The target is pyridoxamine 5'-phosphate oxidase from a Chloroflexota bacterium.

Target sequence: MPSPAAARAAVAAARWARSGTEKRTAIACALFSFSEMFSAQDRARLLQANNIWLATVRPNQTPHLAPIWFVWHDEKAYICTGRRSVKARNIAANPHVSLALEDGNDPVVVQAKAKILNRAPSQVIELFQQKYQWDITNDSTYDAVIEITPQRVVL

Starting minibinder sequence: SEEEENKEVGELFEVILVFYKAMEEEGRGRAFLSFVLRLTEEELTDSEYDKAFELMKKKFPNIEEIYAEQ

Here is the predicted structure of the unmutated complex.
């Protein structure tokens, strides 16, 4: 059930979109979709989970799926991997990815876009240190930080 | 017209503010503003976007920082 504030926001957007323009409708739908993307319970699970499954697409259009360490920050997932790894090369060629938490009986499955960053945000560096005791700034093997921005929650 | 555009952008901004309040209560205010910047850049004309951005600057002191992060 949405909060009272979220319910008021949905009503305001619907009223504003009533003019019937496609642009107003698209914007209102996008605002609502953002507001409903993750429940508080699912956010807590994203913050607490040790691993997430990452699906990427190879150049030959076949899937790649692997578990990986991640941190959740600012409604995005961040991973750190080798720039020449299969997943990093896949993402460089095709930014569309999927993420899934481990428990299939209470799923969180997300369609997302990935981007290899030039520099890791300081908060992300701190979160990797806190969660995994891993200083990602001092690792010549795992030299790519990838930002994964959710687009849609599937499950 | 300029007057119609100002009214349209103002009405949109009011809807954004109502959503922002809800998202801020959930601790998602910064993420929401980042999303709004992308959404408005994608959906609005350049003129509409500039006006919306000016309104956001007046209301949200951190908006330029968020914009720079992309």
């Amino acid at each position: 059930m949405p909060s009272p504030a979220a319910a008021r926001a949905a009503v305001a957007a619907a009223r504003w979109a009533r003019s019937g323009t496609e642009k107003r409708t698209a914007i209102a739908c996008a605002l609502f979709s953002f507001s409903e993307m993750f429940s508080a319970q699912d956010r807590a699970r994203l913050l607490q989970a040790n691993n997430i499954w990452l699906a990427t697409v190879r150049p030959n259009q076949t899937p790649h799926l692997a578990p990986i360490w991640f941190v959740w920050h600012d409604e995005k997932a961040y991973i750190c991997t080798g720039r020449r790894s299969v997943k990093a090369r896949n993402i460089a060629a095709n930014p569309h990815v999927s993420l899934a938490l481990e428990d299939g009986n209470d799923p969180v499955v997300v369609q997302a876009k990935a981007k290899i960053l030039n520099r890791a945000p300081s908060q992300v560096i701190e979160l990797f240190q806190q969660k995994y005791q891993w200083d990602i700034t001092n690792d010549s093997t795992y030299d790519a930080v990838i930002e994964i921005t959710p687009q849609r929650v599937v499950l | 017209s300029e007057e119609e555009e100002n009214k349209e952008v103002g009405e949109l901004f009011e809807v954004i503010l109502v959503f922002y309040k809800a998202m801020e209560e959930e601790g998602r205010g910064r993420a929401f503003l980042s999303f709004v910047l992308r959404l408005t850049e994608e959906e609005l004309t350049d003129s509409e976007y500039d006006k919306a951005f000016e309104l956001m600057k007046k209301k949200f002191p951190n908006i330029e920082e968020i914009y720079a992060e992309q």

Every structure and every effect on binding described here is a computer prediction, not a measurement.

## Design 1: positions 39 and 43

With p.Leu39Phe/p.Glu43Phe, the binder is about as likely to bind, by the model, as the starting sequence, which remains the current lead. Phe39 keeps the target's Leu31 but trades Ala30 for Ile27, while Phe43 retains target Ile27 and adds Ala26. The rings rearrange the packing without an evident benefit.

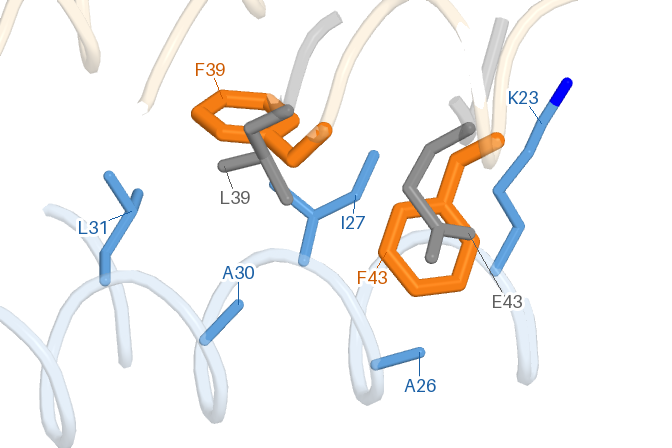
Substitutions p.Leu39Phe/p.Glu43Phe near target Ala26, Ile27, Ala30 and Leu31, with old side chains gray, new ones orange and target residues blue. Throughout, dashed lines are the polar contacts of just the one model drawn; only those that persist from model to model count as bonds in the text.

## Design 2: position 31

The substitution p.Ala31Gly is favored by the calculation and becomes the current lead. Ala31, in the binder's second helix, rests against target Asp74 and Glu75, whereas glycine only grazes them. Binder Ser34 gains a hydrogen bond to target Lys76, so removing the methyl group may let the helix settle closer.

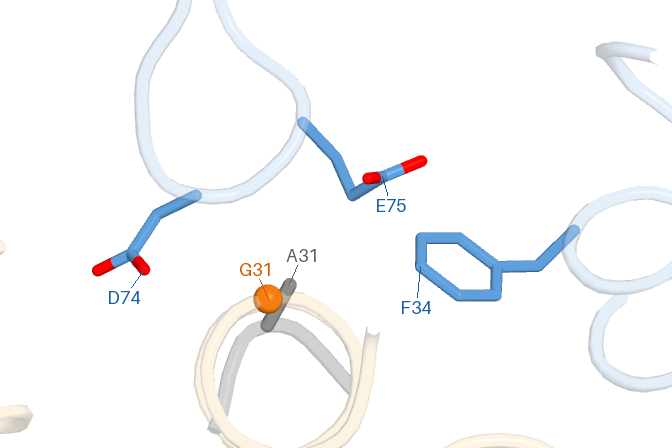
Substitution p.Ala31Gly beside target Phe34, Asp74 and Glu75.

## Design 3: positions 35 and 38

The calculation disfavors p.Phe35Asn/p.Arg38Lys. Binder Phe35 lies against target Ala30, Leu31 and Phe34, but the small, polar asparagine reaches only Phe34. Lys38 sheds the arginine's proximity to the like-charged target Lys76 and finds no stable partner. Lost hydrophobic packing is a plausible cause, though the substitutions are not separated.

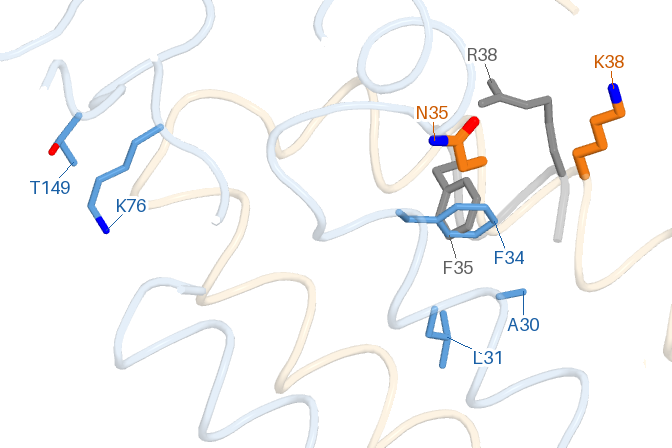
Substitutions p.Phe35Asn/p.Arg38Lys with target Ala30, Leu31, Phe34 and Lys76.

## Design 4: positions 12 and 35

By the model, p.Leu12Ile/p.Phe35Ile is less likely to bind than the current lead. Ile12 meets target Trp16 just as leucine does, but Ile35 lets go of target Ala30 and Leu31. This hints that position 35 needs reach as well as hydrophobicity.

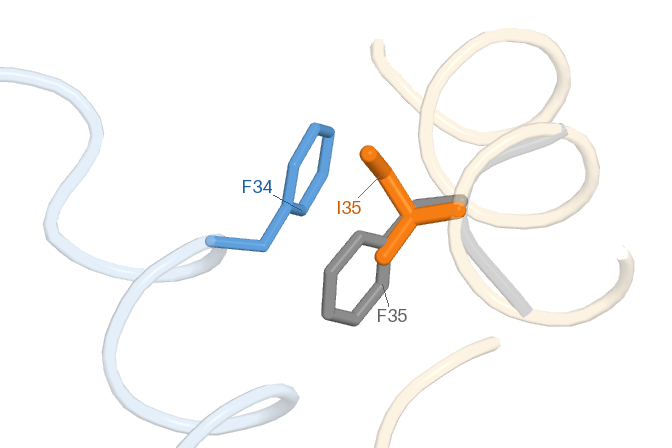
Substitution p.Phe35Ile near target Phe34, with the old binder laid onto the new pose.

## Design 5: positions 15 and 31

The pair p.Val15Met/p.Gly31Leu is strongly disfavored by the calculation. Met15 adds target Leu31 to valine's partners, Ala13 and Trp16, and the binder's new Leu31 presses on target Phe34, Asp74 and Glu75. However, binder Arg30 loses its salt bridge to target Asp74, and binder Ser34 its bond to Lys76. The added bulk may prop the second helix away.

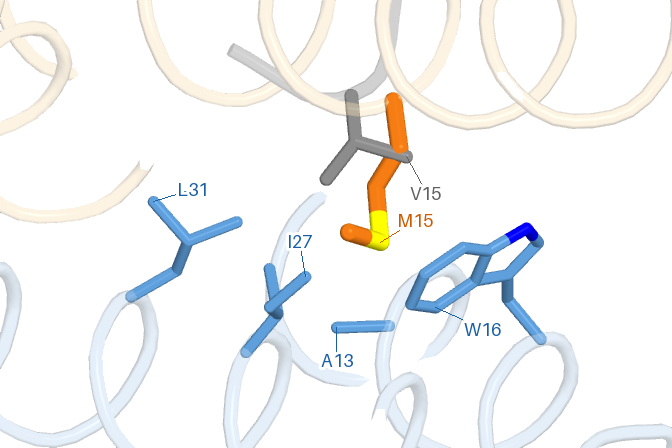
Substitution p.Val15Met among target Ala13, Trp16, Ile27 and Leu31.

## Design 6: position 63

The calculation is indifferent to p.Ile63Val, and the current lead stands. Neither side chain at this site in the binder's fourth helix makes a lasting target contact, which probably explains the tolerance.

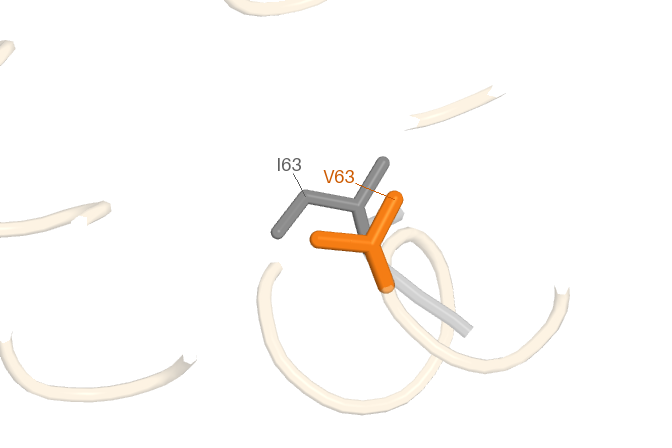
Substitution p.Ile63Val, with no target residue near enough to draw.

## Design 7: positions 23 and 35

A binder carrying p.Met23Leu/p.Phe35Gln is much less likely to bind, by the model. Leu23 preserves methionine's packing on target Phe34 and Ser35. Gln35, like asparagine and isoleucine before it, gives up target Ala30 and Leu31, making the missing ring the likelier cause.

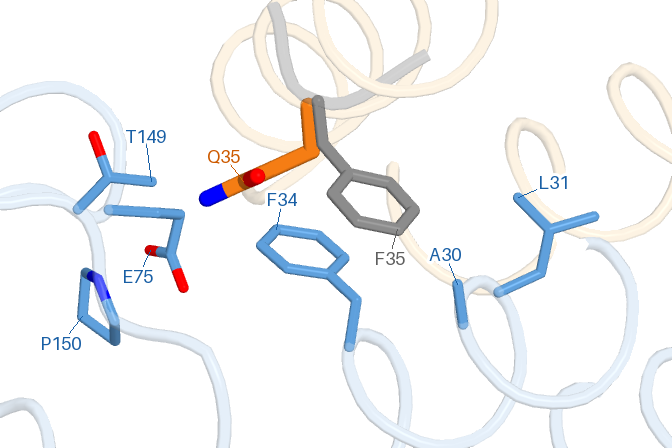
Substitution p.Phe35Gln with target Ala30, Leu31 and Phe34.

## Design 8: positions 11 and 30

The combination p.Glu11Asp/p.Arg30Val is disfavored by the calculation. Aspartate keeps the charge of binder Glu11 but appears too short to pair with target Arg24. Valine cannot replace the salt bridge from binder Arg30 to target Asp74, and either loss could matter.

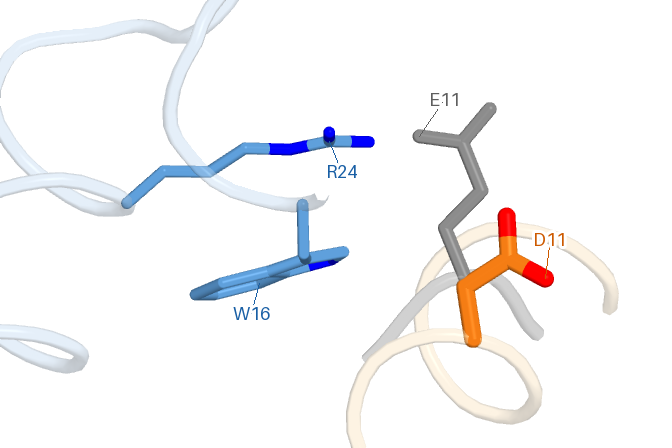
Substitution p.Glu11Asp near target Trp16 and Arg24.

## Design 9: position 19

On its own, p.Phe19His makes binding less likely, by the model. Phe19, on the binder's first helix, nestles among target Ala9, Ala13, Leu31, Phe32 and Ser35. Histidine retains only Ala9 and Leu31, suggesting that a smaller, more polar ring fills this largely nonpolar site poorly.

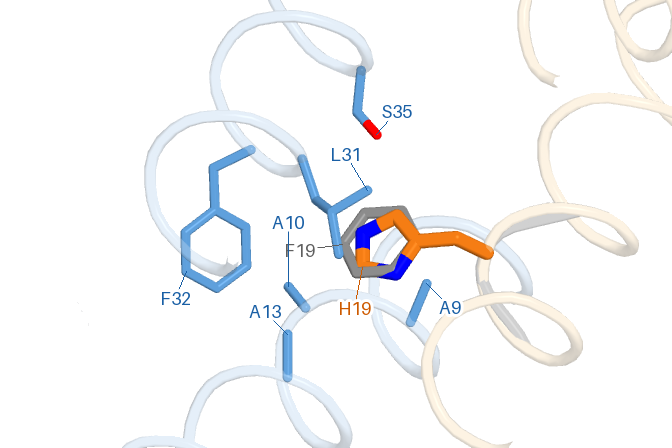
Substitution p.Phe19His among target Ala9, Ala13, Leu31, Phe32 and Ser35.

## Design 10: position 12

The substitution p.Leu12Phe is neither favored nor disfavored by the calculation and is not kept. The ring holds target Trp16 and adds Ile27, while binder Phe19 loses target Phe32 and binder Leu39 loses Ala30. Gains and losses may roughly cancel.

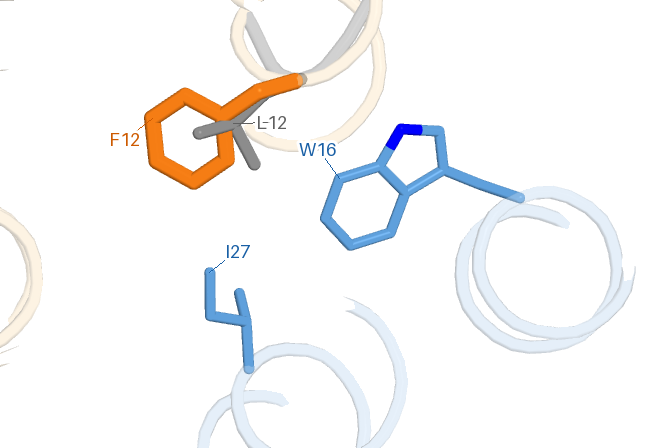
Substitution p.Leu12Phe beside target Trp16 and Ile27.

## Design 11: position 44

The model makes p.Leu44Asn far less likely to bind. Leu44, in a binder loop, only brushes target Lys23 and Ile27, and asparagine brushes Lys23 alone. Yet binder Leu39 comes away from target Ala30 and Leu31, and binder Glu43 from Ile27. The leucine may help hold these neighbors in place, a role that a new salt bridge from binder Asp46 to target Lys23 apparently cannot offset.

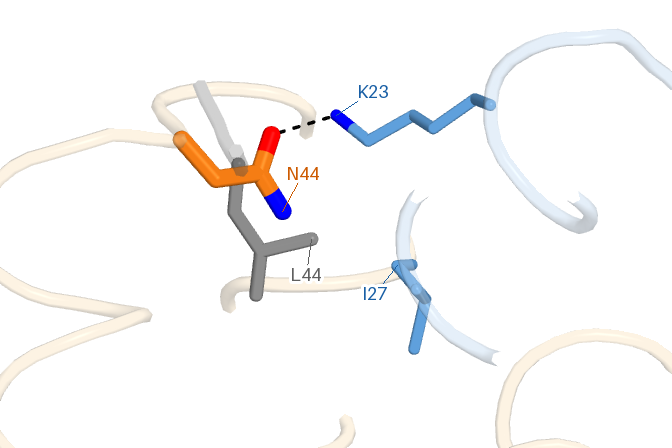
Substitution p.Leu44Asn near target Lys23 and Ile27.

## Design 12: positions 15 and 26

The calculation heavily disfavors p.Val15Phe/p.Glu26Ser. Phe15 keeps target Trp16 but shifts from Ala13 to Ala12, and Ser26 lacks even the glutamate's faint contacts. Binder Arg28 also loses its links to the target's Phe34 backbone and Glu75 charge. Both designs that enlarge Val15 fare badly, though each carries another substitution.

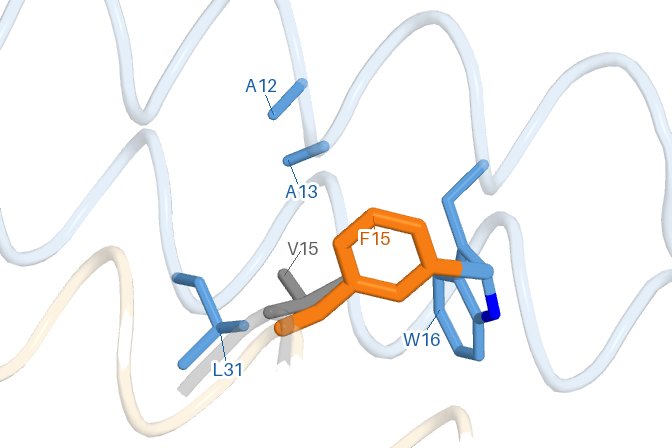
Substitution p.Val15Phe with target Ala12, Ala13, Trp16 and Leu31.

## Design 13: positions 11 and 28

With p.Glu11Asp/p.Arg28His, binding is much less likely, by the model. Asp11 again fails to bridge to target Arg24. Binder Arg28 bonds to the backbone of target Phe34 and Ser35 and forms a salt bridge with Glu75, while the shorter histidine instead hydrogen-bonds to target Arg43 and Glu75. The penalty cannot be assigned to either substitution alone.

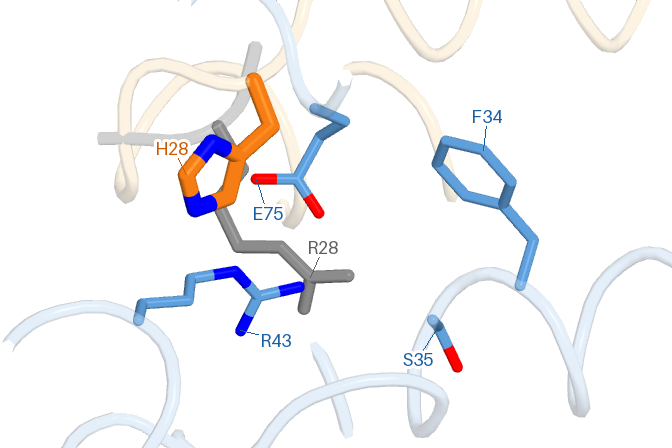
Substitution p.Arg28His among target Phe34, Ser35, Arg43 and Glu75.

## Design 14: position 19

The single substitution p.Phe19Gln is sharply disfavored by the calculation. Glutamine gains a hydrogen bond to the backbone of target Leu31 but abandons Ala13, Phe32 and Ser35. A polar bond seems a poor exchange for the ring's broad packing.

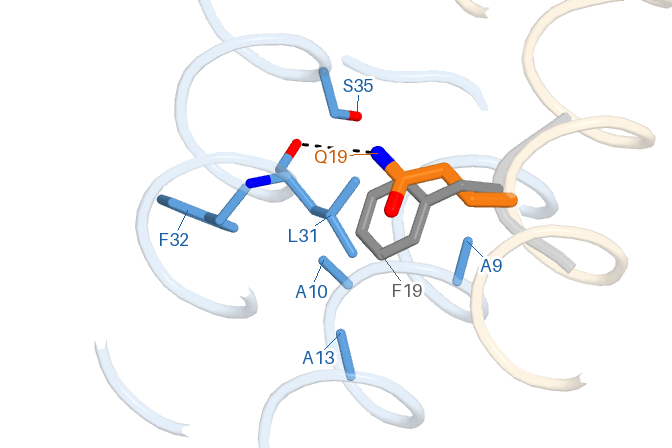
Substitution p.Phe19Gln with target Ala9, Ala13, Leu31, Phe32 and Ser35.

## Design 15: positions 18 and 28

By the model, p.Val18Leu/p.Arg28Lys is more likely to bind, and it becomes the current lead, retaining Gly31. Leu18 sits on target Ala9 as valine does. Lys28 gives up arginine's backbone bonds and its salt bridge to target Glu75, but bonds to the backbone of target Phe38 and no longer sets its charge close to Arg43. The backbone of binder Gly27 now bonds to that arginine. Reduced repulsion may help, although Leu18 could also contribute.

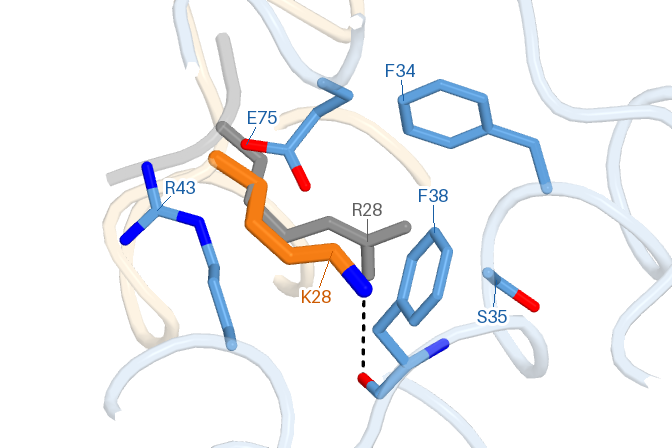
Substitution p.Arg28Lys among target Phe34, Ser35, Phe38, Arg43 and Glu75.

## Design 16: positions 8 and 19

Against the current lead, p.Glu8Gln/p.Phe19Tyr is strongly disfavored by the calculation. Gln8 reduces a salt bridge with target Arg24 to a hydrogen bond, and Tyr19 trades target Ala13 for Ala10. The binder shifts, and its Glu11 and Gly27 lose their links to target Arg24 and Arg43, respectively.

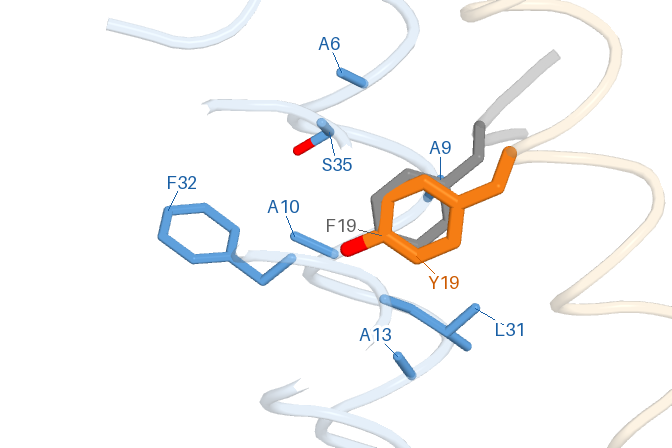
Substitution p.Phe19Tyr with target Ala9, Ala10, Ala13, Leu31, Phe32 and Ser35.

## Design 17: position 19

Alone, p.Phe19Tyr is less likely to bind, by the model. Tyrosine loses target Ala13 and Phe32, and the bond from binder Gly27 to target Arg43 disappears, so even an added hydroxyl seems to fit poorly. The milder penalty suggests that Gln8 adds to the damage in the previous design.

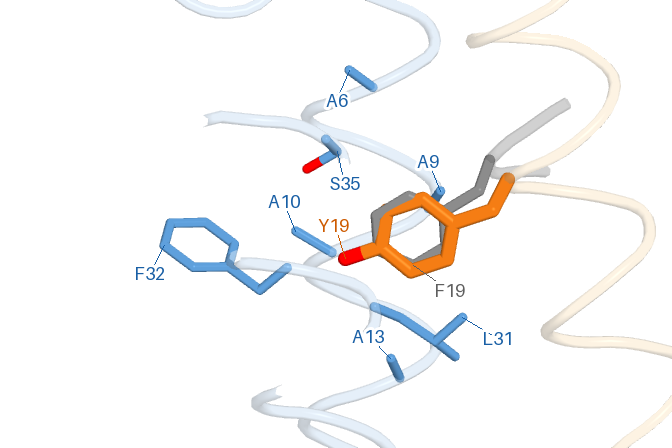
Substitution p.Phe19Tyr among target Ala9, Ala13, Leu31, Phe32 and Ser35.

## Design 18: position 35

By itself, p.Phe35Ile is heavily disfavored by the calculation. Isoleucine again keeps target Phe34 while losing Ala30 and Leu31, and binder Gly27 no longer bonds to target Arg43. With no other substitution involved, this supports the inference that the site needs phenylalanine's size and shape.

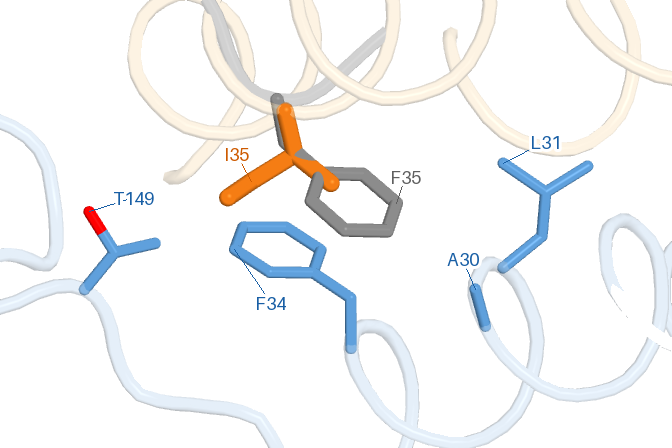
Substitution p.Phe35Ile with target Ala30, Leu31 and Phe34.

The best design overall is design 15, which carries p.Val18Leu/p.Arg28Lys/p.Ala31Gly. By the model, it is far more likely to bind than the starting sequence, and its interface is predicted with confidence.

Final sequence: SEEEENKEVGELFEVILLFYKAMEEEGKGRGFLSFVLRLTEEELTDSEYDKAFELMKKKFPNIEEIYAEQ

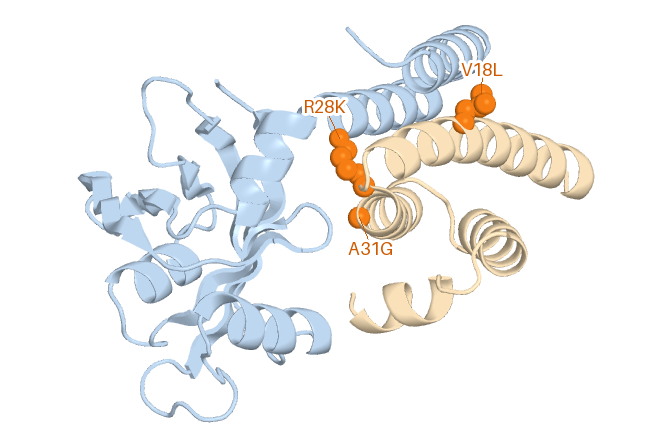
The final complex, with the target pale blue, the binder pale orange and the side chains that differ from the start as orange spheres.

The predictions favor a hydrophobic center built on binder Phe19 and Phe35, covering the target's helical surface around Ala9, Ala13, Ala30, Leu31 and Phe34. Every replacement tried for either ring comes out worse, whether polar, branched or merely hydroxylated. Binder Leu44 is also worth keeping, apparently as a support for nearby packing. Extra aromatic bulk at binder positions 12, 39 and 43 brings no predicted gain, and enlarging Val15 looks risky.

Around that center, the calculation favors glycine at binder position 31, facing target Asp74 and Glu75, and Lys28 together with Leu18. It also appears to prefer glutamates at binder positions 8 and 11 for target Arg24, and Arg30 for target Asp74, though this evidence comes from paired substitutions. Avoid shortening or neutralizing those charged side chains, adding bulk at position 31, or exchanging the central rings for polar groups.